Biochemist: The target is a Corynebacterium phosphopantetheine-binding protein: MTAQRDRVAEFVCEILYIDDEDLIDGDDTDLREFGLDSVRFMMLLDALELTGEEGVVQRIFAVPTIRTLVEETCRR

The starting binder is an antibody Fv: VH: EVQLQQSGAELVKPGASVKLSCKASGYTFTKFGIHWVKQRPGRGLEWIGRIRSSTGITKYNLKFKSKATLTVDKPSSTAYMQLSSLTSEDSAVYYCARRGKGRDSTLGYWGQGTTLTVSS VL: QAVVTQESALTTSPGETVTLTCRSSTGAVTTIHFANWVQEKPRHLFTGLIGGTNNRNPGVPARFSGSLIGNKAALTITGAQTEDEAIYFCALVIDFDDVFGGGTKLTVL

Where do they meet?

Structural biologist: At a largely helical, acidic site. Target D6, E10, E14 and D19 through D22 supply negative charge, while I15 through I18, including Y17, offer nonpolar surface. Antibody residues are marked heavy or light, and the rest are the target's; numbering is sequential along each chain. All structures and outcomes here are computed, with no experimental confirmation.

Biochemist: Take heavy R99→L with light I32→E. The arginine touches I18, hydrogen-bonds to Y17's backbone and forms salt bridges with D19 and D22; the isoleucine grazes V39 and R40. Is this mutant predicted to be stickier?

Structural biologist: No, far less sticky, with no reliable placement on the target. Making the binder more negative may suit this acidic site poorly. The starting design remains our reference, the best so far.

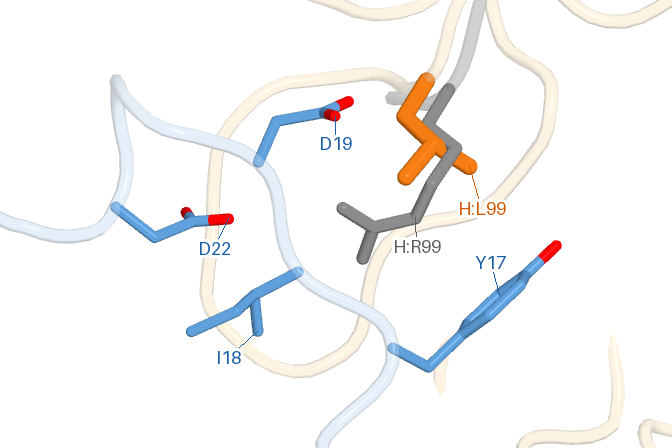
Heavy R99→L near target Y17, I18, D19 and D22, with the old side chain gray, the new orange and target residues blue. Only one of the repeated predictions is pictured each time, with dashes for its possible hydrogen bonds; the text goes by what most predictions agree on, which may be fewer bonds.

Biochemist: Heavy R50→I, T55→N and I57→V replace residues that respectively pair with E10 and E14, touch D6, and touch D6 and E10. How would you categorise the predicted effect?

Structural biologist: Strongly affinity-reducing. No dependable complex emerges. The lost salt bridges are plausible culprits, though the substitutions cannot be separated.

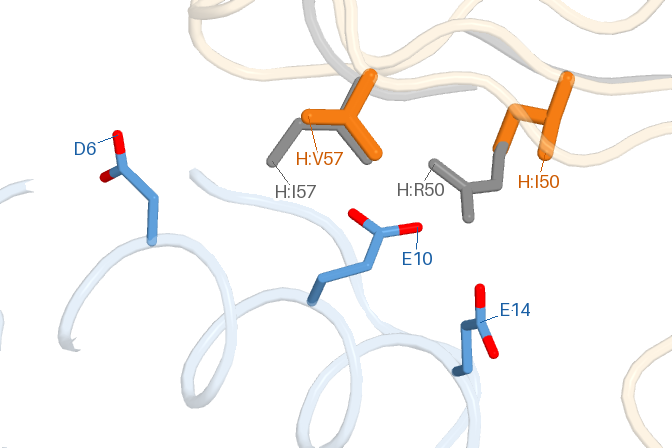
Heavy I57→V and R50→I overlaid on the reference pose, beside target D6, E10 and E14.

Biochemist: In heavy R52→T with heavy S105→V, the arginine pairs with E10 and D20 and lies against A9 and C13; the serine brushes Y17. Tighter or looser in the model?

Structural biologist: Much looser, and the docking is uncertain. Short, neutral threonine probably cannot stand in for an arginine spanning separate carboxylates.

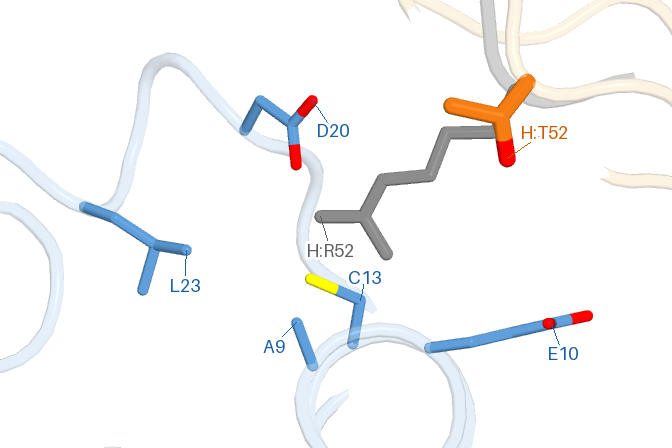
Heavy R52→T with target A9, E10, C13 and D20.

Biochemist: Heavy R50→Y, T55→V and S105→A alter the partner of E10 and E14, the D6 contact and the faint Y17 contact. What is the impact?

Structural biologist: Predicted binding strength decreases sharply, leaving no trustworthy arrangement. Tyrosine can hydrogen-bond but, like isoleucine, lacks the charge those glutamates seem to favor.

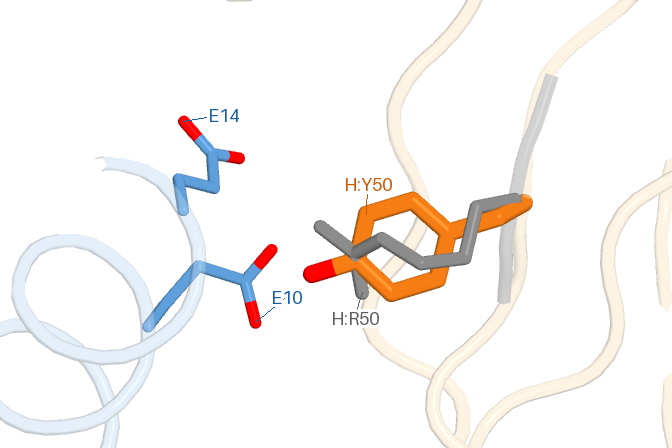
Heavy R50→Y overlaid on the reference pose, beside target E10 and E14.

Biochemist: Heavy R99→K, alone, replaces the arginine contacting Y17, I18, D19 and D22. Does it strengthen predicted binding?

Structural biologist: Yes, it does, and this mutant becomes the reference. Lysine keeps the packing and backbone hydrogen bond with Y17, and heavy K101 now touches E21. Yet the I18 contact and both salt bridges disappear, so the contacts don't readily explain the gain.

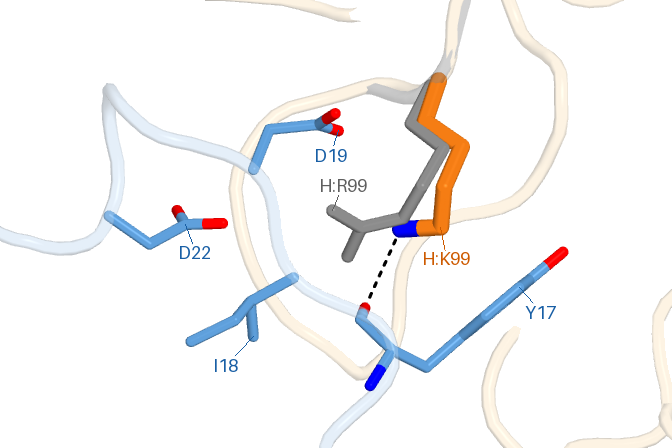
Heavy R99→K with target Y17, I18, D19 and D22.

Biochemist: Consider heavy S54→R and R103→P. The serine hydrogen-bonds to D20; the arginine rests against target F34 and bonds to its backbone. Is modelled binding gained or reduced?

Structural biologist: Gained, and both carry forward. Heavy R54 pairs with D6 and D20 despite nearby target R5, heavy P103 nestles against target I18 and F34, and heavy K101 forms a salt bridge with E21. Charge pairing and nonpolar packing may both contribute.

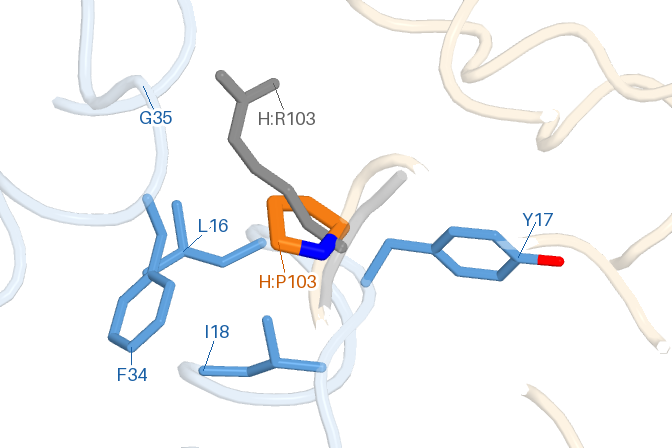
Heavy R103→P with target L16, Y17, I18 and F34.

Biochemist: With light I32→L and D98→E, the isoleucine currently touches R40, and the aspartate contacts Y17 through packing and a hydrogen bond. Stickier in the prediction?

Structural biologist: Yes, stickier, giving a new reference. Leucine reaches V39 as well as R40, and glutamate preserves the Y17 interactions. Heavy R52 also trades C13 and D20 for D19 and the I18 backbone. The broader packing or that rearrangement could be responsible.

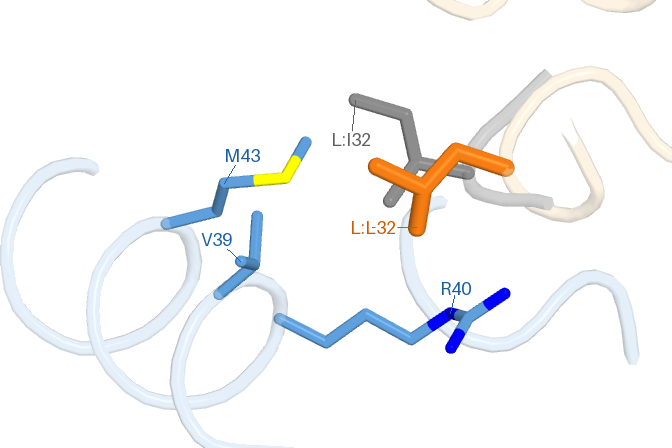
Light I32→L with target V39, R40 and M43.

Biochemist: Categorise heavy R52→G with heavy K101→R. The old arginine engages E10, D19 and the I18 backbone; the lysine pairs with E21.

Structural biologist: Severely affinity-reducing, as computed, with no credible binding geometry. Since heavy position 101 stays positive, removing the heavy R52 side chain is the likelier cause.

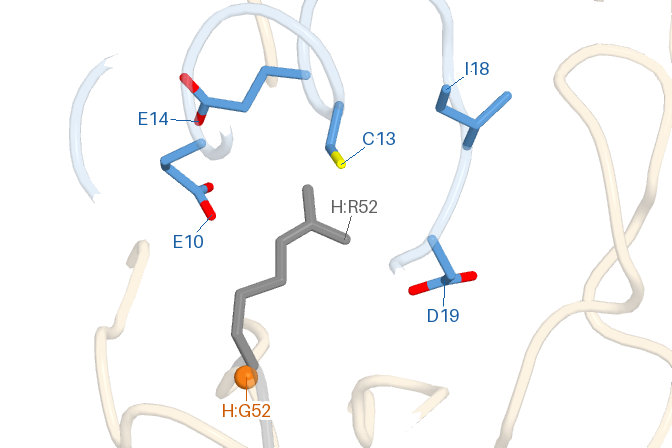
Heavy R52→G overlaid on the reference pose, beside target E10, I18 and D19.

Biochemist: Heavy R50→P and light F34→V replace the partner of E10 and E14 and a ring lying against L16 and Y17. Tighter or looser?

Structural biologist: Far looser is the prediction, and new contacts cannot be assigned. Proline removes the charge and may strain the backbone, while valine offers less packing surface.

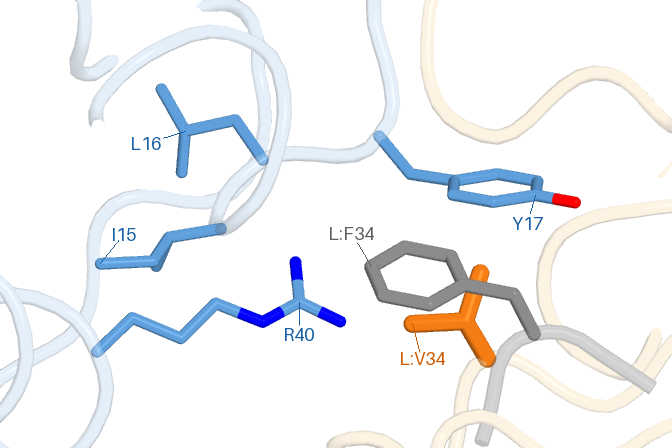
Light F34→V with target I15, L16, Y17 and R40.

Biochemist: Take heavy G33→A with light L32→Q and light F96→L. The glycine's backbone bonds to D19, the leucine touches V39 and R40, and the phenylalanine meets E14, I15 and M43. What is the impact?

Structural biologist: Computed binding strength increases, and all three enter the reference. Alanine keeps the D19 bond, glutamine retains the packing and adds a hydrogen bond to D37, and light L96 gives up only M43. Heavy K59 now reaches E14, while heavy R52 loses its I18 bond. The D37 bond might help, but no substitution is isolated.

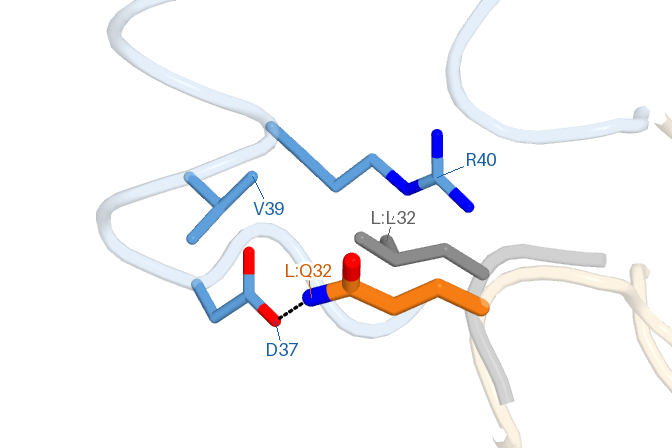
Light L32→Q with target D37, V39 and R40.

Biochemist: In heavy K31→S with light Q32→L, the lysine packs against D20 and E21 and bonds to them backbone to backbone; the glutamine contacts D37, V39 and R40. Does this strengthen binding?

Structural biologist: No, predicted binding stays about the same, so the reference stands. Serine keeps the backbone bonds and adds a hydrogen bond to E21; leucine keeps V39 and R40 but loses D37. Either these differences matter little or they cancel.

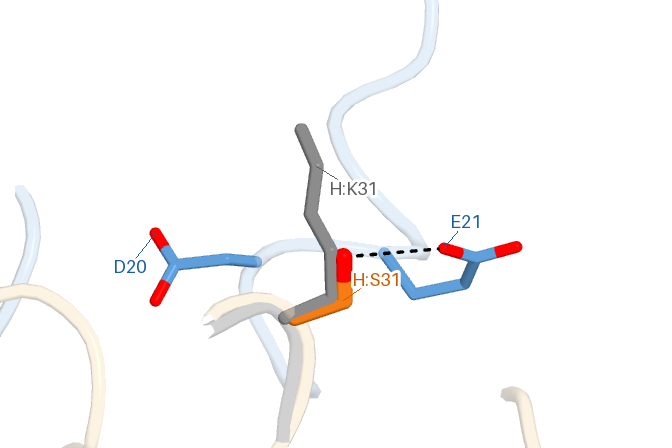
Heavy K31→S with target D20 and E21.

Biochemist: Heavy F32→D, K101→L and G102→E replace a ring against D19 and E21, the salt-bridge partner of E21, and a glycine whose backbone bonds to D22. Is binding gained or reduced?

Structural biologist: Greatly reduced in the model, which finds no convincing fit. Adding carboxylates and removing a positive charge beside this acidic stretch probably causes repulsion.

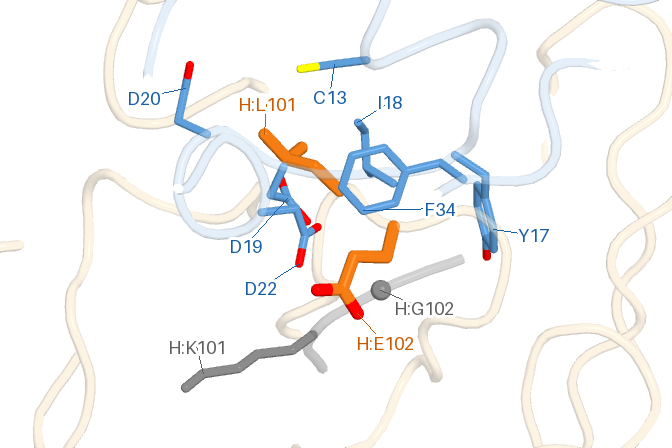
Heavy K101→L and G102→E overlaid on the reference pose, beside target I18, D19, D20 and D22.

Biochemist: Consider heavy K99→R with light Q32→A and light E98→Y. The lysine and glutamate both hydrogen-bond to Y17; the glutamine meets D37, V39 and R40. Is it expected to be stickier?

Structural biologist: No, much less sticky, with its placement unresolved. The starting design accommodates that arginine, so I suspect tyrosine crowding Y17 or alanine shedding contacts adds to the cost.

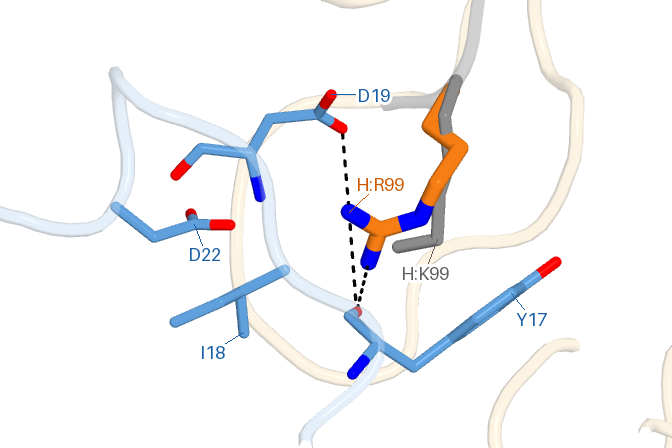
Heavy K99→R with target Y17, I18, D19 and D22.

Biochemist: Categorise heavy F32→Y with light N36→V and light E98→R. The phenylalanine touches D19 and E21, the asparagine skims Y17, and the glutamate bonds to it.

Structural biologist: Strongly affinity-reducing, by prediction. Arginine maintains the Y17 contacts, but tyrosine keeps only E21, valine makes no consistent contact, and heavy K99 loses its bond to Y17's backbone. The charge reversal may disturb the arrangement around Y17, though any of the three could contribute.

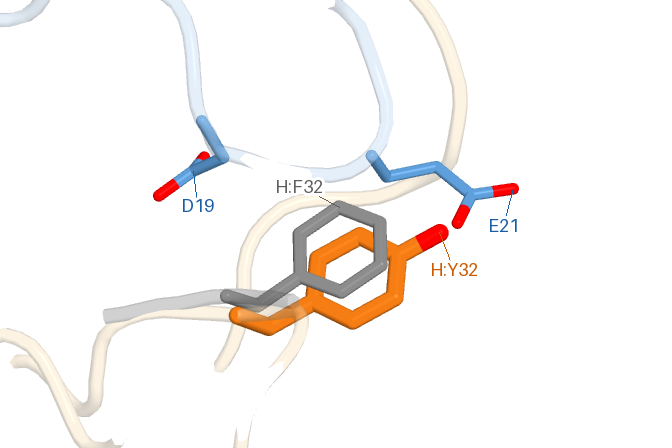
Heavy F32→Y with target D19 and E21.

Biochemist: Heavy R52→P and G102→E replace the partner of E10 and D19 and the glycine bonded to D22. Tighter or looser?

Structural biologist: Much looser, as modelled, with no well-defined complex. Proline cannot form those salt bridges, and glutamate may repel D22.

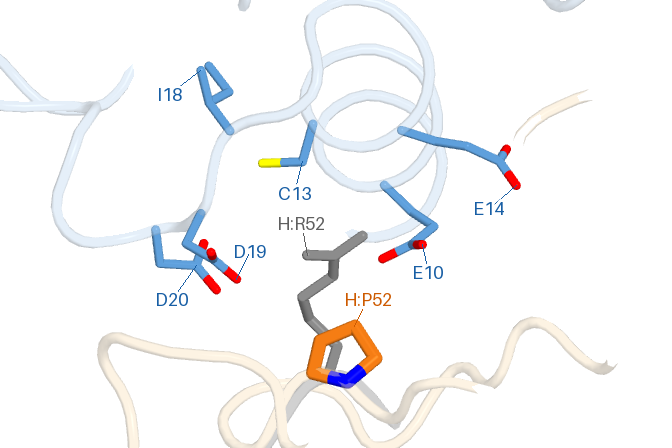
Heavy R52→P overlaid on the reference pose, beside target E10, I18, D19 and D20.

Biochemist: Which design is best overall?

Structural biologist: The current reference, predicted to bind far better than the start. It carries heavy G33→A, S54→R, R99→K and R103→P, plus light I32→Q, F96→L and D98→E: VH: EVQLQQSGAELVKPGASVKLSCKASGYTFTKFAIHWVKQRPGRGLEWIGRIRSRTGITKYNLKFKSKATLTVDKPSSTAYMQLSSLTSEDSAVYYCARKGKGPDSTLGYWGQGTTLTVSS VL: QAVVTQESALTTSPGETVTLTCRSSTGAVTTQHFANWVQEKPRHLFTGLIGGTNNRNPGVPARFSGSLIGNKAALTITGAQTEDEAIYFCALVIDLDEVFGGGTKLTVL

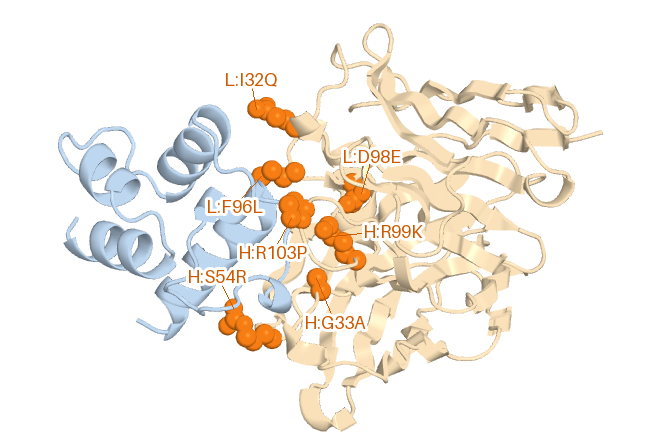
The final complex, with the target pale blue, the binder pale orange and side chains differing from the start as orange spheres.

Biochemist: So what does this target want from a binder?

Structural biologist: The predictions favor long, positive side chains facing its acids: heavy R50 at E10 and E14, heavy R52 at E10 and D19, heavy R54 at D6 and D20, and heavy K101 at E21. Backbone hydrogen bonds from heavy positions 31, 33 and 102 also hold D19 through D22.

Around Y17, they favor lysine over arginine at heavy 99, a hydrogen-bonding carboxylate at light 98, and nonpolar packing from light F34 and V93. Proline fits at heavy 103 and leucine at light 96, while light 32 accepts glutamine or leucine.

They argue against replacing heavy R50 or R52 with neutral residues, placing acids beside D19 through D22, or putting tyrosine or arginine at light 98. Those warnings are inferred from combined substitutions; only the lysine preference at heavy 99 is isolated.